# Designing a minibinder against a PepSY domain-containing protein

The target is a PepSY domain-containing protein from Alphaproteobacteria.

Target sequence: MRTLFAAAVVAALTLTAAPQAFASGVTLTPETEAAIRTKLTAEGYDVSKIKTEDGLYEAYVRTKDGKKQELFLDQTLTVVRTKTQN

Starting minibinder: GREAREVLEALARALEALTRDPDDVRRRLRRRFADSGNDGAAESLQRNLPEVIRGFRLIYRRLQRSPGDVPPAVLDAAAEALELVEVRARAQ

This is the structural model for those sequences.
């Protein structure tokens, strides 16, 4: 199941059904930045930059095929939105 | 989620192996890539190993000092990456 990269791209539309009242935003610490970088590297990305944007983490990555993407992650480090650069 | 002590112990073992013989770890990752055919994760980990080691050290030190302050998501991310690096951390 962990090799379903194409299926993960579509999941962004389904995150609104479960209310999660535990988070009030995200904070970028060295430990959390390291965790995001490590997680995305383990998923096959090259990570160039991580920042926060609109209450989410935003990672600038490159796929194995050289495609540039912006991944938005919530406080659980789950990718909730993907934006592909042309 | 993973338990903090389990992740701490796995991090300690991985950091020792990576420090002692990083070429051996790179070789094991390369074999995992070959065995799975198209596992880009192993290739990316091999290519970015210095950054991964630095990340493991940061998380390890935080777990040593303040395990309760490490979010479960951080533990899970580290554990997943550790499974790829330590492919053969099993006892006979």
């Amino acid at each position: 199941m962990r090799t379903l990269f194409a299926a993960a791209v579509v999941a962004a539309l389904t995150l609104t059904a479960a209310p999660q009242a535990f988070a009030s935003g995200v904070t970028l610490t060295p430990e959390t930045e390291a965790a995001i970088r490590t997680k995305l590297t383990a998923e096959g990305y090259d990570v160039s930059k991580i920042k926060t944007e609109d209450g989410l983490y935003e990672a600038y990555v490159r796929t194995k095929d050289g495609k540039k993407q912006e991944l938005f992650l919530d406080q659980t480090l789950t990718v909730v939105r993907t934006k592909t650069q042309n | 989620g993973r338990e903090a002590r389990e992740v701490l112990e796995a991090l300690a073992r991985a950091l020792e192996a990576l420090t002692r013989d990083p070429d051996d770890v790179r070789r094991r990752l390369r074999r995992r890539f070959a065995d799975s055919g198209n596992d880009g994760a192993a290739e990316s980990l091999q290519r970015n190993l210095p950054e991964v080691i630095r990340g493991f050290r940061l998380i390890y030190r935080r777990l040593q000092r303040s395990p309760g302050d490490v979010p479960p998501a951080v533990l899970d991310a580290a554990a997943e990456a550790l499974e790829l690096v330590e492919v053969r951390a099993r006892a006979q």

All structures and outcomes here are computational predictions, evaluated at the binding interface, and none has been measured.

## 1. Binder positions 47 and 62

In this binder, changing arginine 47 to lysine and arginine 62 to methionine sharply reduces predicted binding. The template, meaning the best design so far, remains the starting sequence.

Both arginines sit on the binder's third helix and form salt bridges, Arg47 with target Asp46 and Arg62 with target Glu31. Lys47 keeps the positive charge but finds no steady partner, perhaps because it lacks arginine's reach and broad hydrogen-bonding tip. Met62 still rests against Glu31 but cannot pair with its charge. The binder also shifts, and its Ser44 loses hydrogen bonds to the backbone of target Thr41 and Tyr45. Either substitution could be responsible.

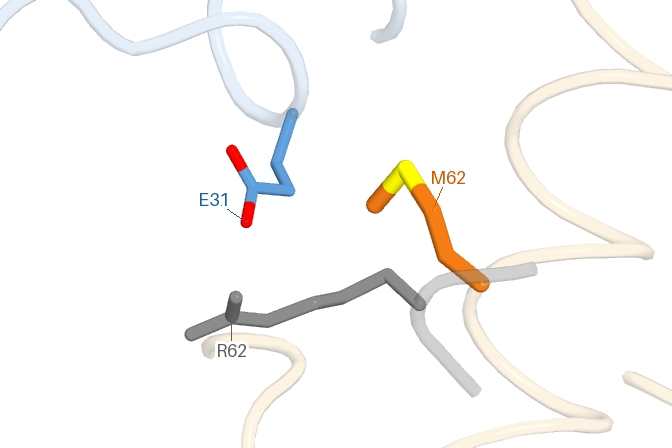
Arginine 62 to methionine beside target Glu31, with the old side chain in gray, the new one in orange and the target's residues in blue. Each close-up shows one of several predicted models, with close polar atoms joined by dashes; the text goes by what most predictions agree on, which may be fewer bonds.

## 2. Binder positions 45 and 59

Given leucine 45 to isoleucine and isoleucine 59 to valine, the model expects greatly diminished binding, so the template stands.

On the third helix, Leu45 lies against target Thr41 and Ala42, while Ile59 covers target Ala34 and Ala35. The candidate cannot be placed reliably on the target, so there are no new contacts to compare. Isoleucine branches closer to the backbone than leucine, and valine is a carbon shorter than isoleucine. Even such conservative changes may spoil the fit against small target side chains.

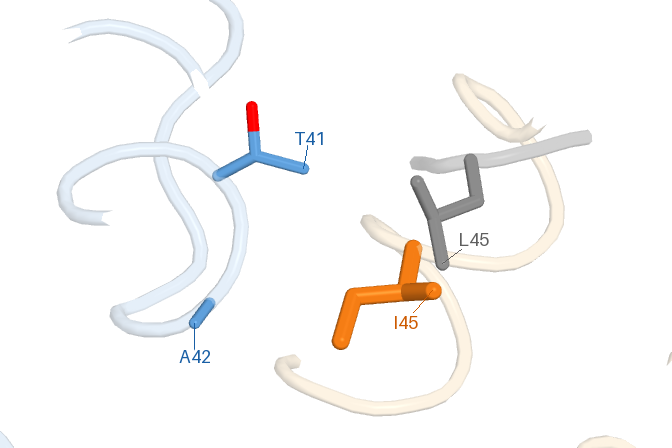
Leucine 45 to isoleucine, with target Thr41 and Ala42.

## 3. Binder positions 1 and 58

With glycine 1 to serine and leucine 58 to isoleucine in place, predicted binding is stronger than for the template. This candidate becomes the new template.

Position 1, at the binder's N-terminus, has no steady contact with the target either way. On the third helix, Leu58 only grazes target Pro30, Glu31 and Ala34, whereas Ile58 settles against them. Proline, alanine and the stem of glutamate offer a nonpolar surface that suits a hydrocarbon side chain. Better packing there is the likelier explanation, although neither substitution is tested alone.

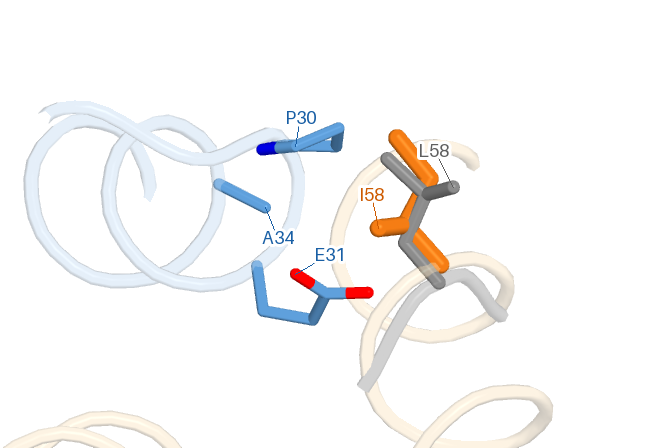
Leucine 58 to isoleucine, with target Pro30, Glu31 and Ala34.

## 4. Binder position 73

Changing alanine 73 to leucine greatly weakens modelled binding, and the substitution is dropped.

Ala73, on the binder's fourth helix, touches Thr76 and Leu77 in a target loop. Leu73 touches the same residues, so the contacts alone do not explain the loss. Its forked side chain may fit awkwardly where a methyl group is enough.

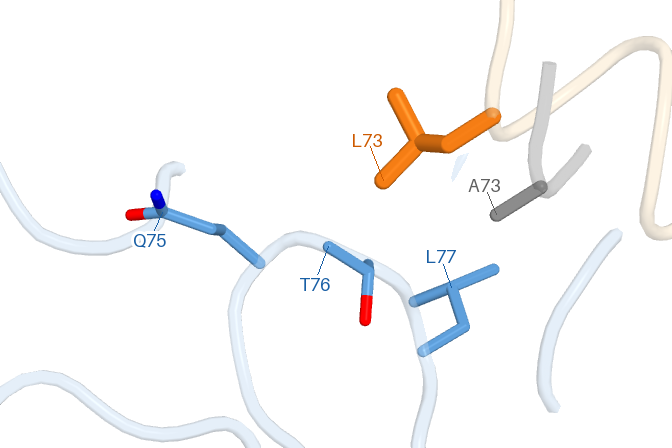
Alanine 73 to leucine, with target Gln75, Thr76 and Leu77.

## 5. Binder positions 73 and 77

Given alanine 73 to aspartate and alanine 77 to tyrosine, expected binding is much diminished. The template keeps both alanines.

They lie about a turn apart on the fourth helix, Ala73 against target Thr76 and Leu77, and Ala77 against target Ala35 and Lys39. The model finds no convincing bound arrangement for the candidate. Aspartate would put a charge beside a nonpolar leucine, and tyrosine would need far more room than alanine. Either could keep this helix from approaching the target.

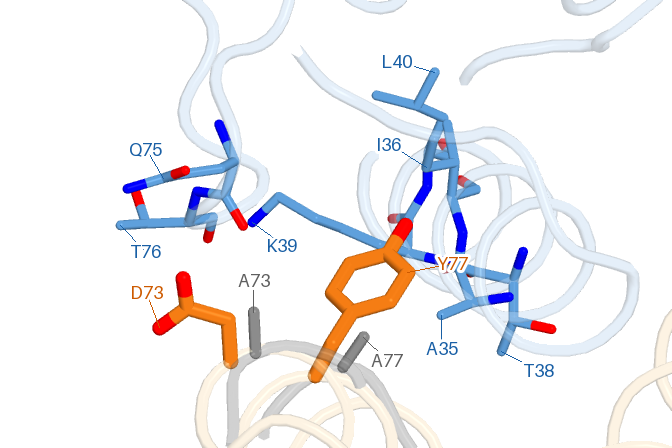
Alanine 77 to tyrosine and alanine 73 to aspartate, laid onto the template's pose, with target residues including Ala35, Lys39 and Thr76.

## 6. Binder position 58

With isoleucine 58 to aspartate in place, predicted binding is far weaker than for the template, which retains Ile58.

The isoleucine packs against target Pro30, Glu31 and Ala34, while the aspartate candidate has no dependable docked position. Aspartate probably removes useful nonpolar surface and brings a negative charge close to that of Glu31. As a lone substitution, it shows that the prediction is sensitive to this position.

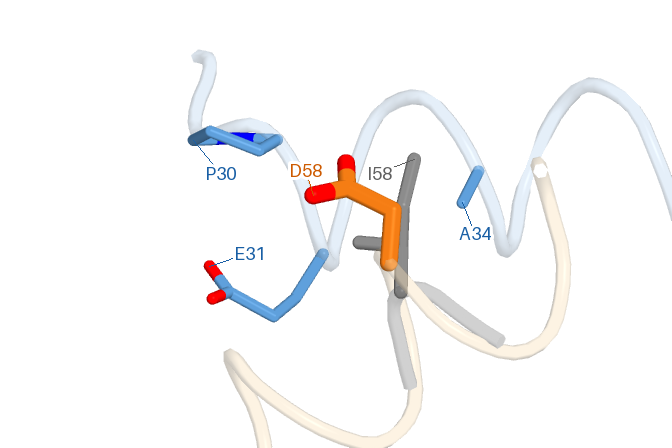
Isoleucine 58 to aspartate, laid onto the template's pose, with target Pro30, Glu31 and Ala34.

## 7. Binder positions 41 and 59

In this binder, alanine 41 to aspartate together with isoleucine 59 to leucine markedly reduces computed binding. Neither is carried forward.

On the third helix, Ala41 only brushes target Thr41, Ala42 and Gly44, whereas Asp41 forms a salt bridge with target Lys64. Leu59 keeps the contacts with target Ala34 and Ala35 and adds Glu31. Elsewhere, binder Ala81 gains target Thr38, and binder Ser44 gains hydrogen bonds to target Asp46 and the Gly44 backbone.

There are losses too. Ser44 gives up its packing and backbone hydrogen bond with target Thr41, and binder Leu45 leaves target Ala42. This suggests that new contacts may not repay the disturbance of an existing fit.

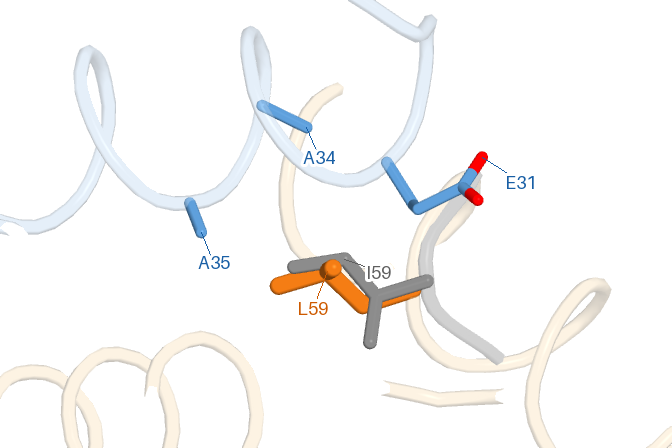
Isoleucine 59 to leucine, with target Glu31, Ala34 and Ala35.

## 8. Binder positions 47 and 55

Given arginine 47 to lysine and glycine 55 to isoleucine, the model expects severely diminished binding, and the template is unchanged.

In the template, Arg47 pairs with target Asp46, and Gly55, further along the third helix, just skims target Ala34 and Thr38. The candidate yields no trustworthy complex. Glycine may allow a close approach that isoleucine blocks, but Lys47 also appears in the weakened first candidate, so the cause remains open.

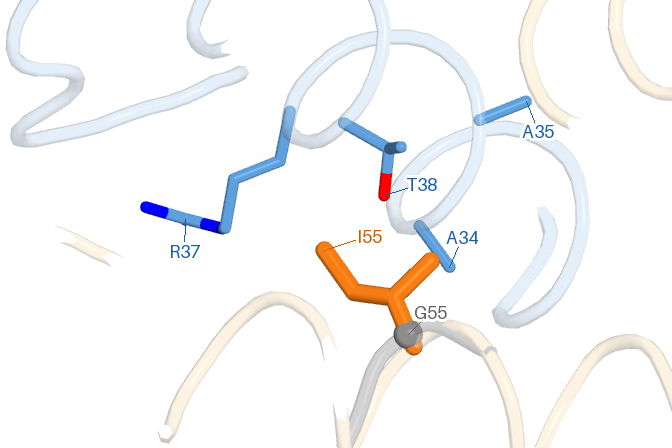
Glycine 55 to isoleucine, laid onto the template's pose, with target Ala34, Ala35, Arg37 and Thr38.

## 9. Binder position 73

With alanine 73 to tryptophan in place, modelled binding is much weaker than for the template. Ala73 stays.

Whereas alanine sits against target Thr76 and Leu77, the tryptophan candidate cannot be docked with confidence. Its rigid double ring is probably hard to accommodate beside this loop, as the branched leucine may also be.

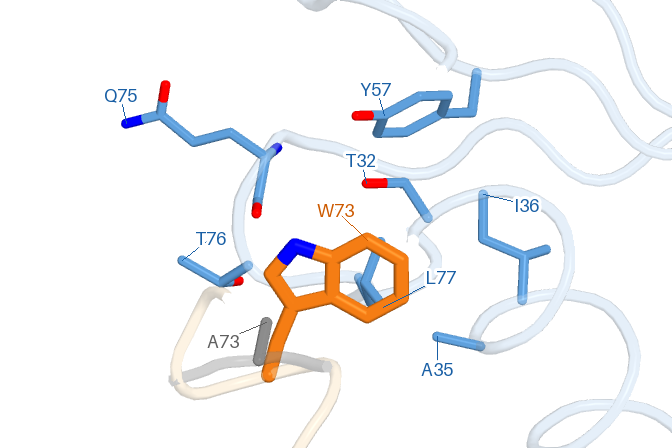
Alanine 73 to tryptophan, laid onto the template's pose, with target residues including Ala35, Thr76 and Leu77.

## 10. Binder positions 47 and 74

Changing arginine 47 to histidine and valine 74 to alanine cuts predicted binding steeply, so both are set aside.

Histidine is shorter than arginine and usually uncharged, and the salt bridge to target Asp46 disappears. On the fourth helix, Val74 packs against target Ala35, but the smaller Ala74 only grazes Glu31, Ala35 and Leu77. Binder Ser44 and Leu45 also lose their packing on target Thr41, although binder Ala81 gains Thr38. The lost charge pair and the thinner packing may both contribute.

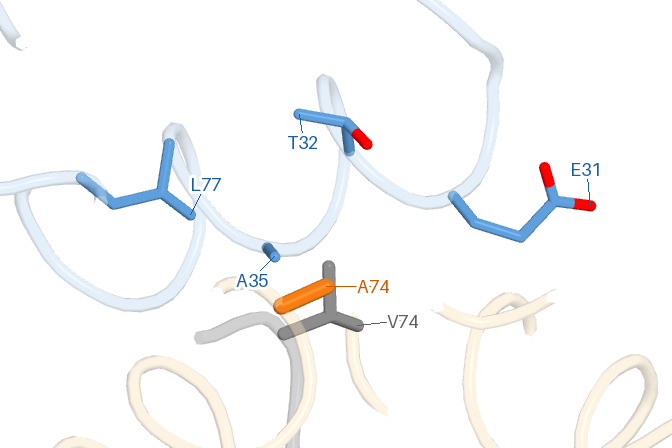
Valine 74 to alanine, with target Glu31, Thr32, Ala35 and Leu77.

## 11. Binder positions 45 and 46

Given leucine 45 to methionine and glutamine 46 to alanine, the model expects improved binding. Both substitutions enter the template.

Met45 covers target Thr41 and Ala42, just as Leu45 does, and position 46 makes no steady target contact before or after. Binder Val52 even loses its contact with Thr41, so the gain is not evident from the contacts. Flexible methionine may adapt better to this surface, or alanine may stabilize the third helix. The paired change cannot separate these ideas.

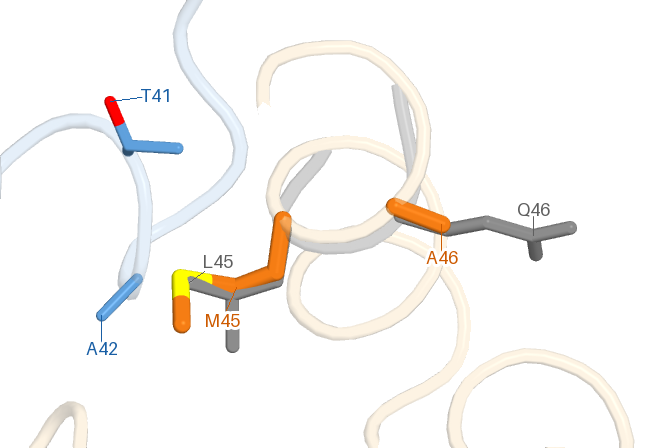
Leucine 45 to methionine and glutamine 46 to alanine, with target Thr41 and Ala42.

## 12. Binder positions 78 and 81

With alanine 78 to phenylalanine and alanine 81 to glutamine in place, predicted binding falls far below that of the template, which is retained.

On the fourth helix, Ala78 has no steady target contact, and Ala81 lightly touches target Thr38 and Ala42. Phe78 reaches target Ala34, Ala35 and Thr38, and Gln81 packs on Thr38. However, binder Ile58 loses Ala34, and Ile59 trades Ala34 and Ala35 for target Glu31, while binder Val74 picks up target Thr32. The larger side chains appear to displace the isoleucines from a surface they already cover well.

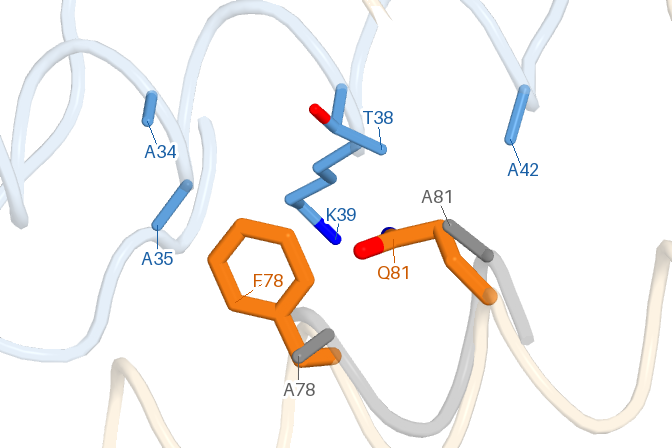
Alanine 81 to glutamine and alanine 78 to phenylalanine, with the old binder laid onto the new pose, near target Ala34, Ala35, Thr38, Lys39 and Ala42.

## 13. Binder position 74

In this binder, valine 74 to isoleucine boosts predicted binding, and the candidate becomes the template.

Ile74 keeps valine's contact with target Ala35 and extends to Glu31. The extra carbon plausibly fills space at the interface while preserving valine's branched shape. Binder Arg62 loses its salt bridge with Glu31, so that particular pairing is not essential to a favorable prediction.

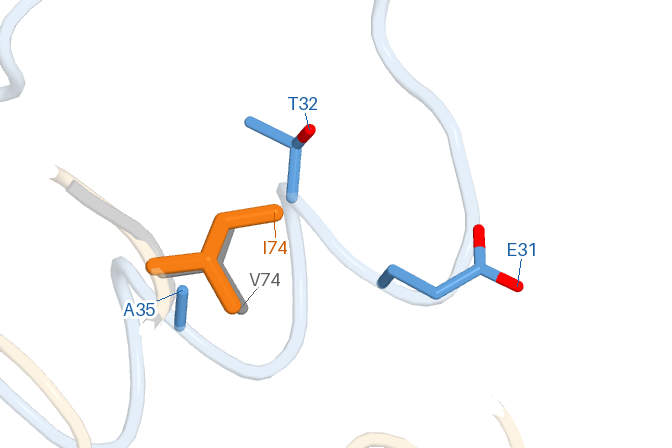
Valine 74 to isoleucine, with target Glu31, Thr32 and Ala35.

## 14. Binder position 62

Given arginine 62 to tyrosine, expected binding is essentially unaltered. The template keeps Arg62.

In this template, the arginine packs against target Glu31 without a salt bridge, and tyrosine does the same. Position 62 seems to supply mainly surface contact here, which an aromatic ring can also provide.

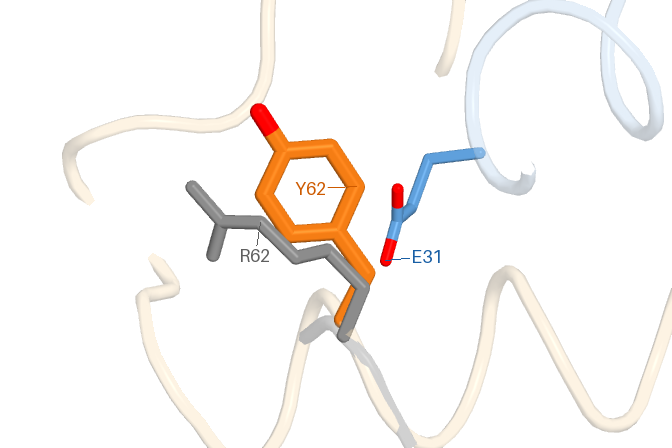
Arginine 62 to tyrosine, with target Glu31.

## 15. Binder position 38

With asparagine 38 to histidine in place, computed binding is about the same as for the template, and the substitution is not adopted.

Asn38 lies in a binder loop with no steady target contact. His38 only brushes target Lys64, which is probably too marginal an interaction to matter.

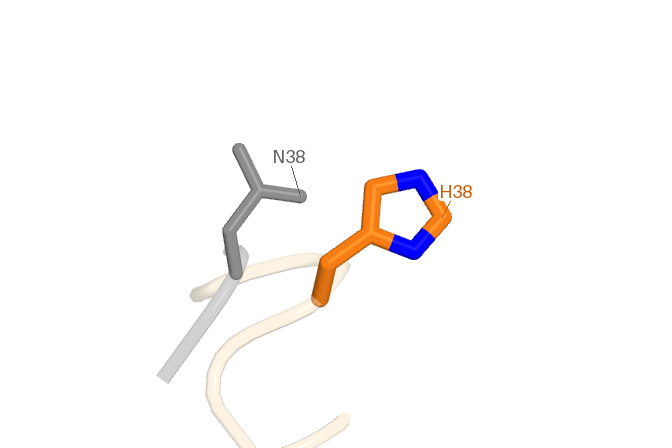
Asparagine 38 to histidine, with no target residue close enough to be drawn.

## 16. Binder position 73

Changing alanine 73 to methionine does not appreciably alter predicted binding, so the template stays as it is.

Met73 keeps the contacts with target Thr76 and Leu77, while binder Ile59 loses target Ala35. Size alone therefore seems not to govern this position. An unbranched, flexible chain may adapt where leucine and tryptophan cannot, although those were tried on an earlier template.

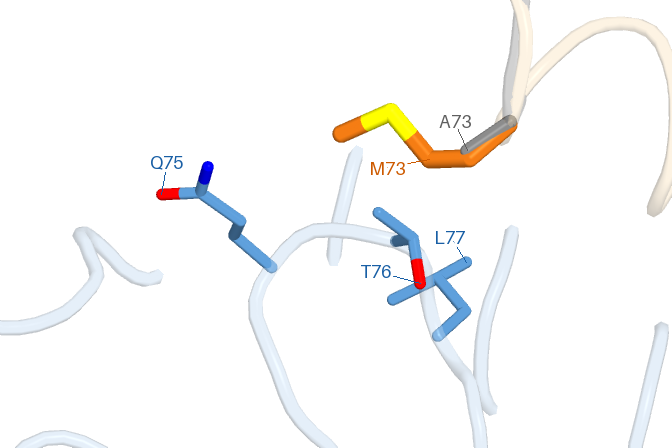
Alanine 73 to methionine, with the old binder laid onto the new pose, near target Gln75, Thr76 and Leu77.

## 17. Binder positions 62 and 73

Given arginine 62 to proline and alanine 73 to leucine, the model expects diminished binding. Neither substitution is kept.

Pro62 still touches target Glu31, but Leu73 holds only target Leu77 and loses Thr76. Binder Ile59 leaves target Ala35, and binder Arg65 loses the salt bridge it makes with Glu31 in the template. Proline lacks a backbone hydrogen-bond donor and may distort the third helix. Leu73 is also unfavorable alone in candidate 4, so proline need not be the cause.

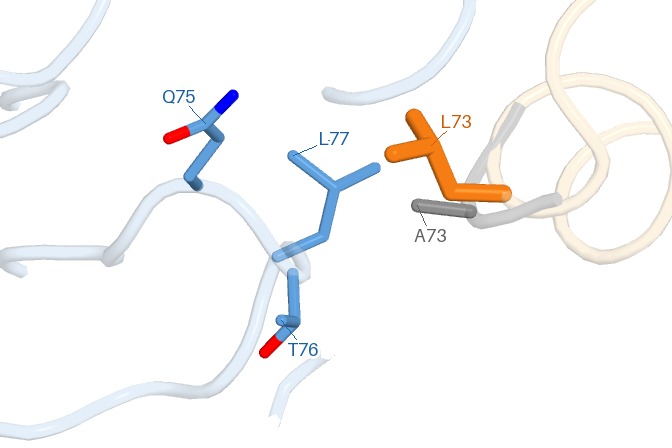
Alanine 73 to leucine, with target Gln75, Thr76 and Leu77.

## 18. Binder position 38

With asparagine 38 to aspartate in place, predicted binding is about level with the template, which keeps Asn38.

Neither side chain makes steady contact with the target. As with histidine, this loop position seems too peripheral for its chemistry to matter much.

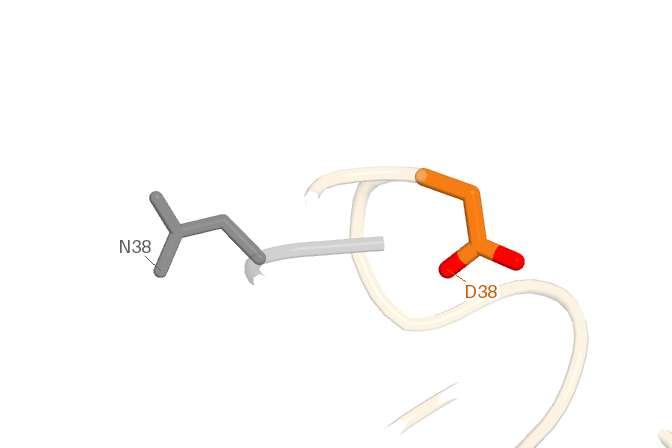
Asparagine 38 to aspartate, with the old binder laid onto the new pose and no target residue close enough to be drawn.

## The resulting design

The best design is candidate 13: SREAREVLEALARALEALTRDPDDVRRRLRRRFADSGNDGAAESMARNLPEVIRGFRIIYRRLQRSPGDVPPAILDAAAEALELVEVRARAQ

It carries glycine 1 to serine, leucine 45 to methionine, glutamine 46 to alanine, leucine 58 to isoleucine and valine 74 to isoleucine. Its interface is modelled with confidence, and its predicted binding is far stronger than that of the starting design.

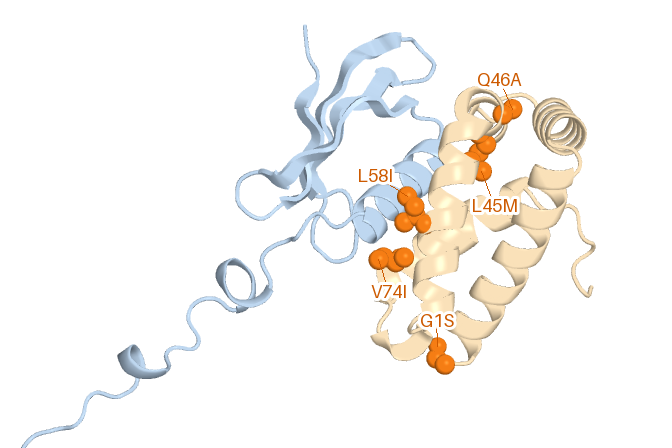
The whole final complex, with the target in pale blue, the binder in pale orange and the side chains that differ from the start as orange spheres.

## What this target wants from a binder

The predictions favor closely fitted nonpolar side chains along the target helix running from Pro30 to Glu43. Binder Ile58, Ile59 and Ile74 cover the patch formed by target Pro30, Glu31, Ala34 and Ala35. Further along, binder Phe56 meets target Thr38, Met45 meets Thr41 and Ala42, and Leu84 meets Ala42. Of the retained substitutions, only Ile74 is shown to help on its own.

Polar contacts frame this packing. Binder Ser44 hydrogen-bonds to the backbone of target Thr41 and Tyr45, and binder Arg47 and Asn48 engage target Asp46. Every candidate replacing Arg47 fares much worse, though each carries another substitution. Binder Arg65 pairs with target Glu31, and binder Glu80 with target Lys39, despite lying near the like charge of target Glu43.

The predictions also favor keeping binder positions 55, 73, 77, 78 and 81 small, although only 73 is tested alone and it tolerates methionine. Position 38 accepts histidine or aspartate, and 62 accepts tyrosine, without gain. They disfavor aspartate at 58, leucine or tryptophan at 73, and new contacts that come at the cost of the existing fit on target Ala34, Ala35 and Thr41.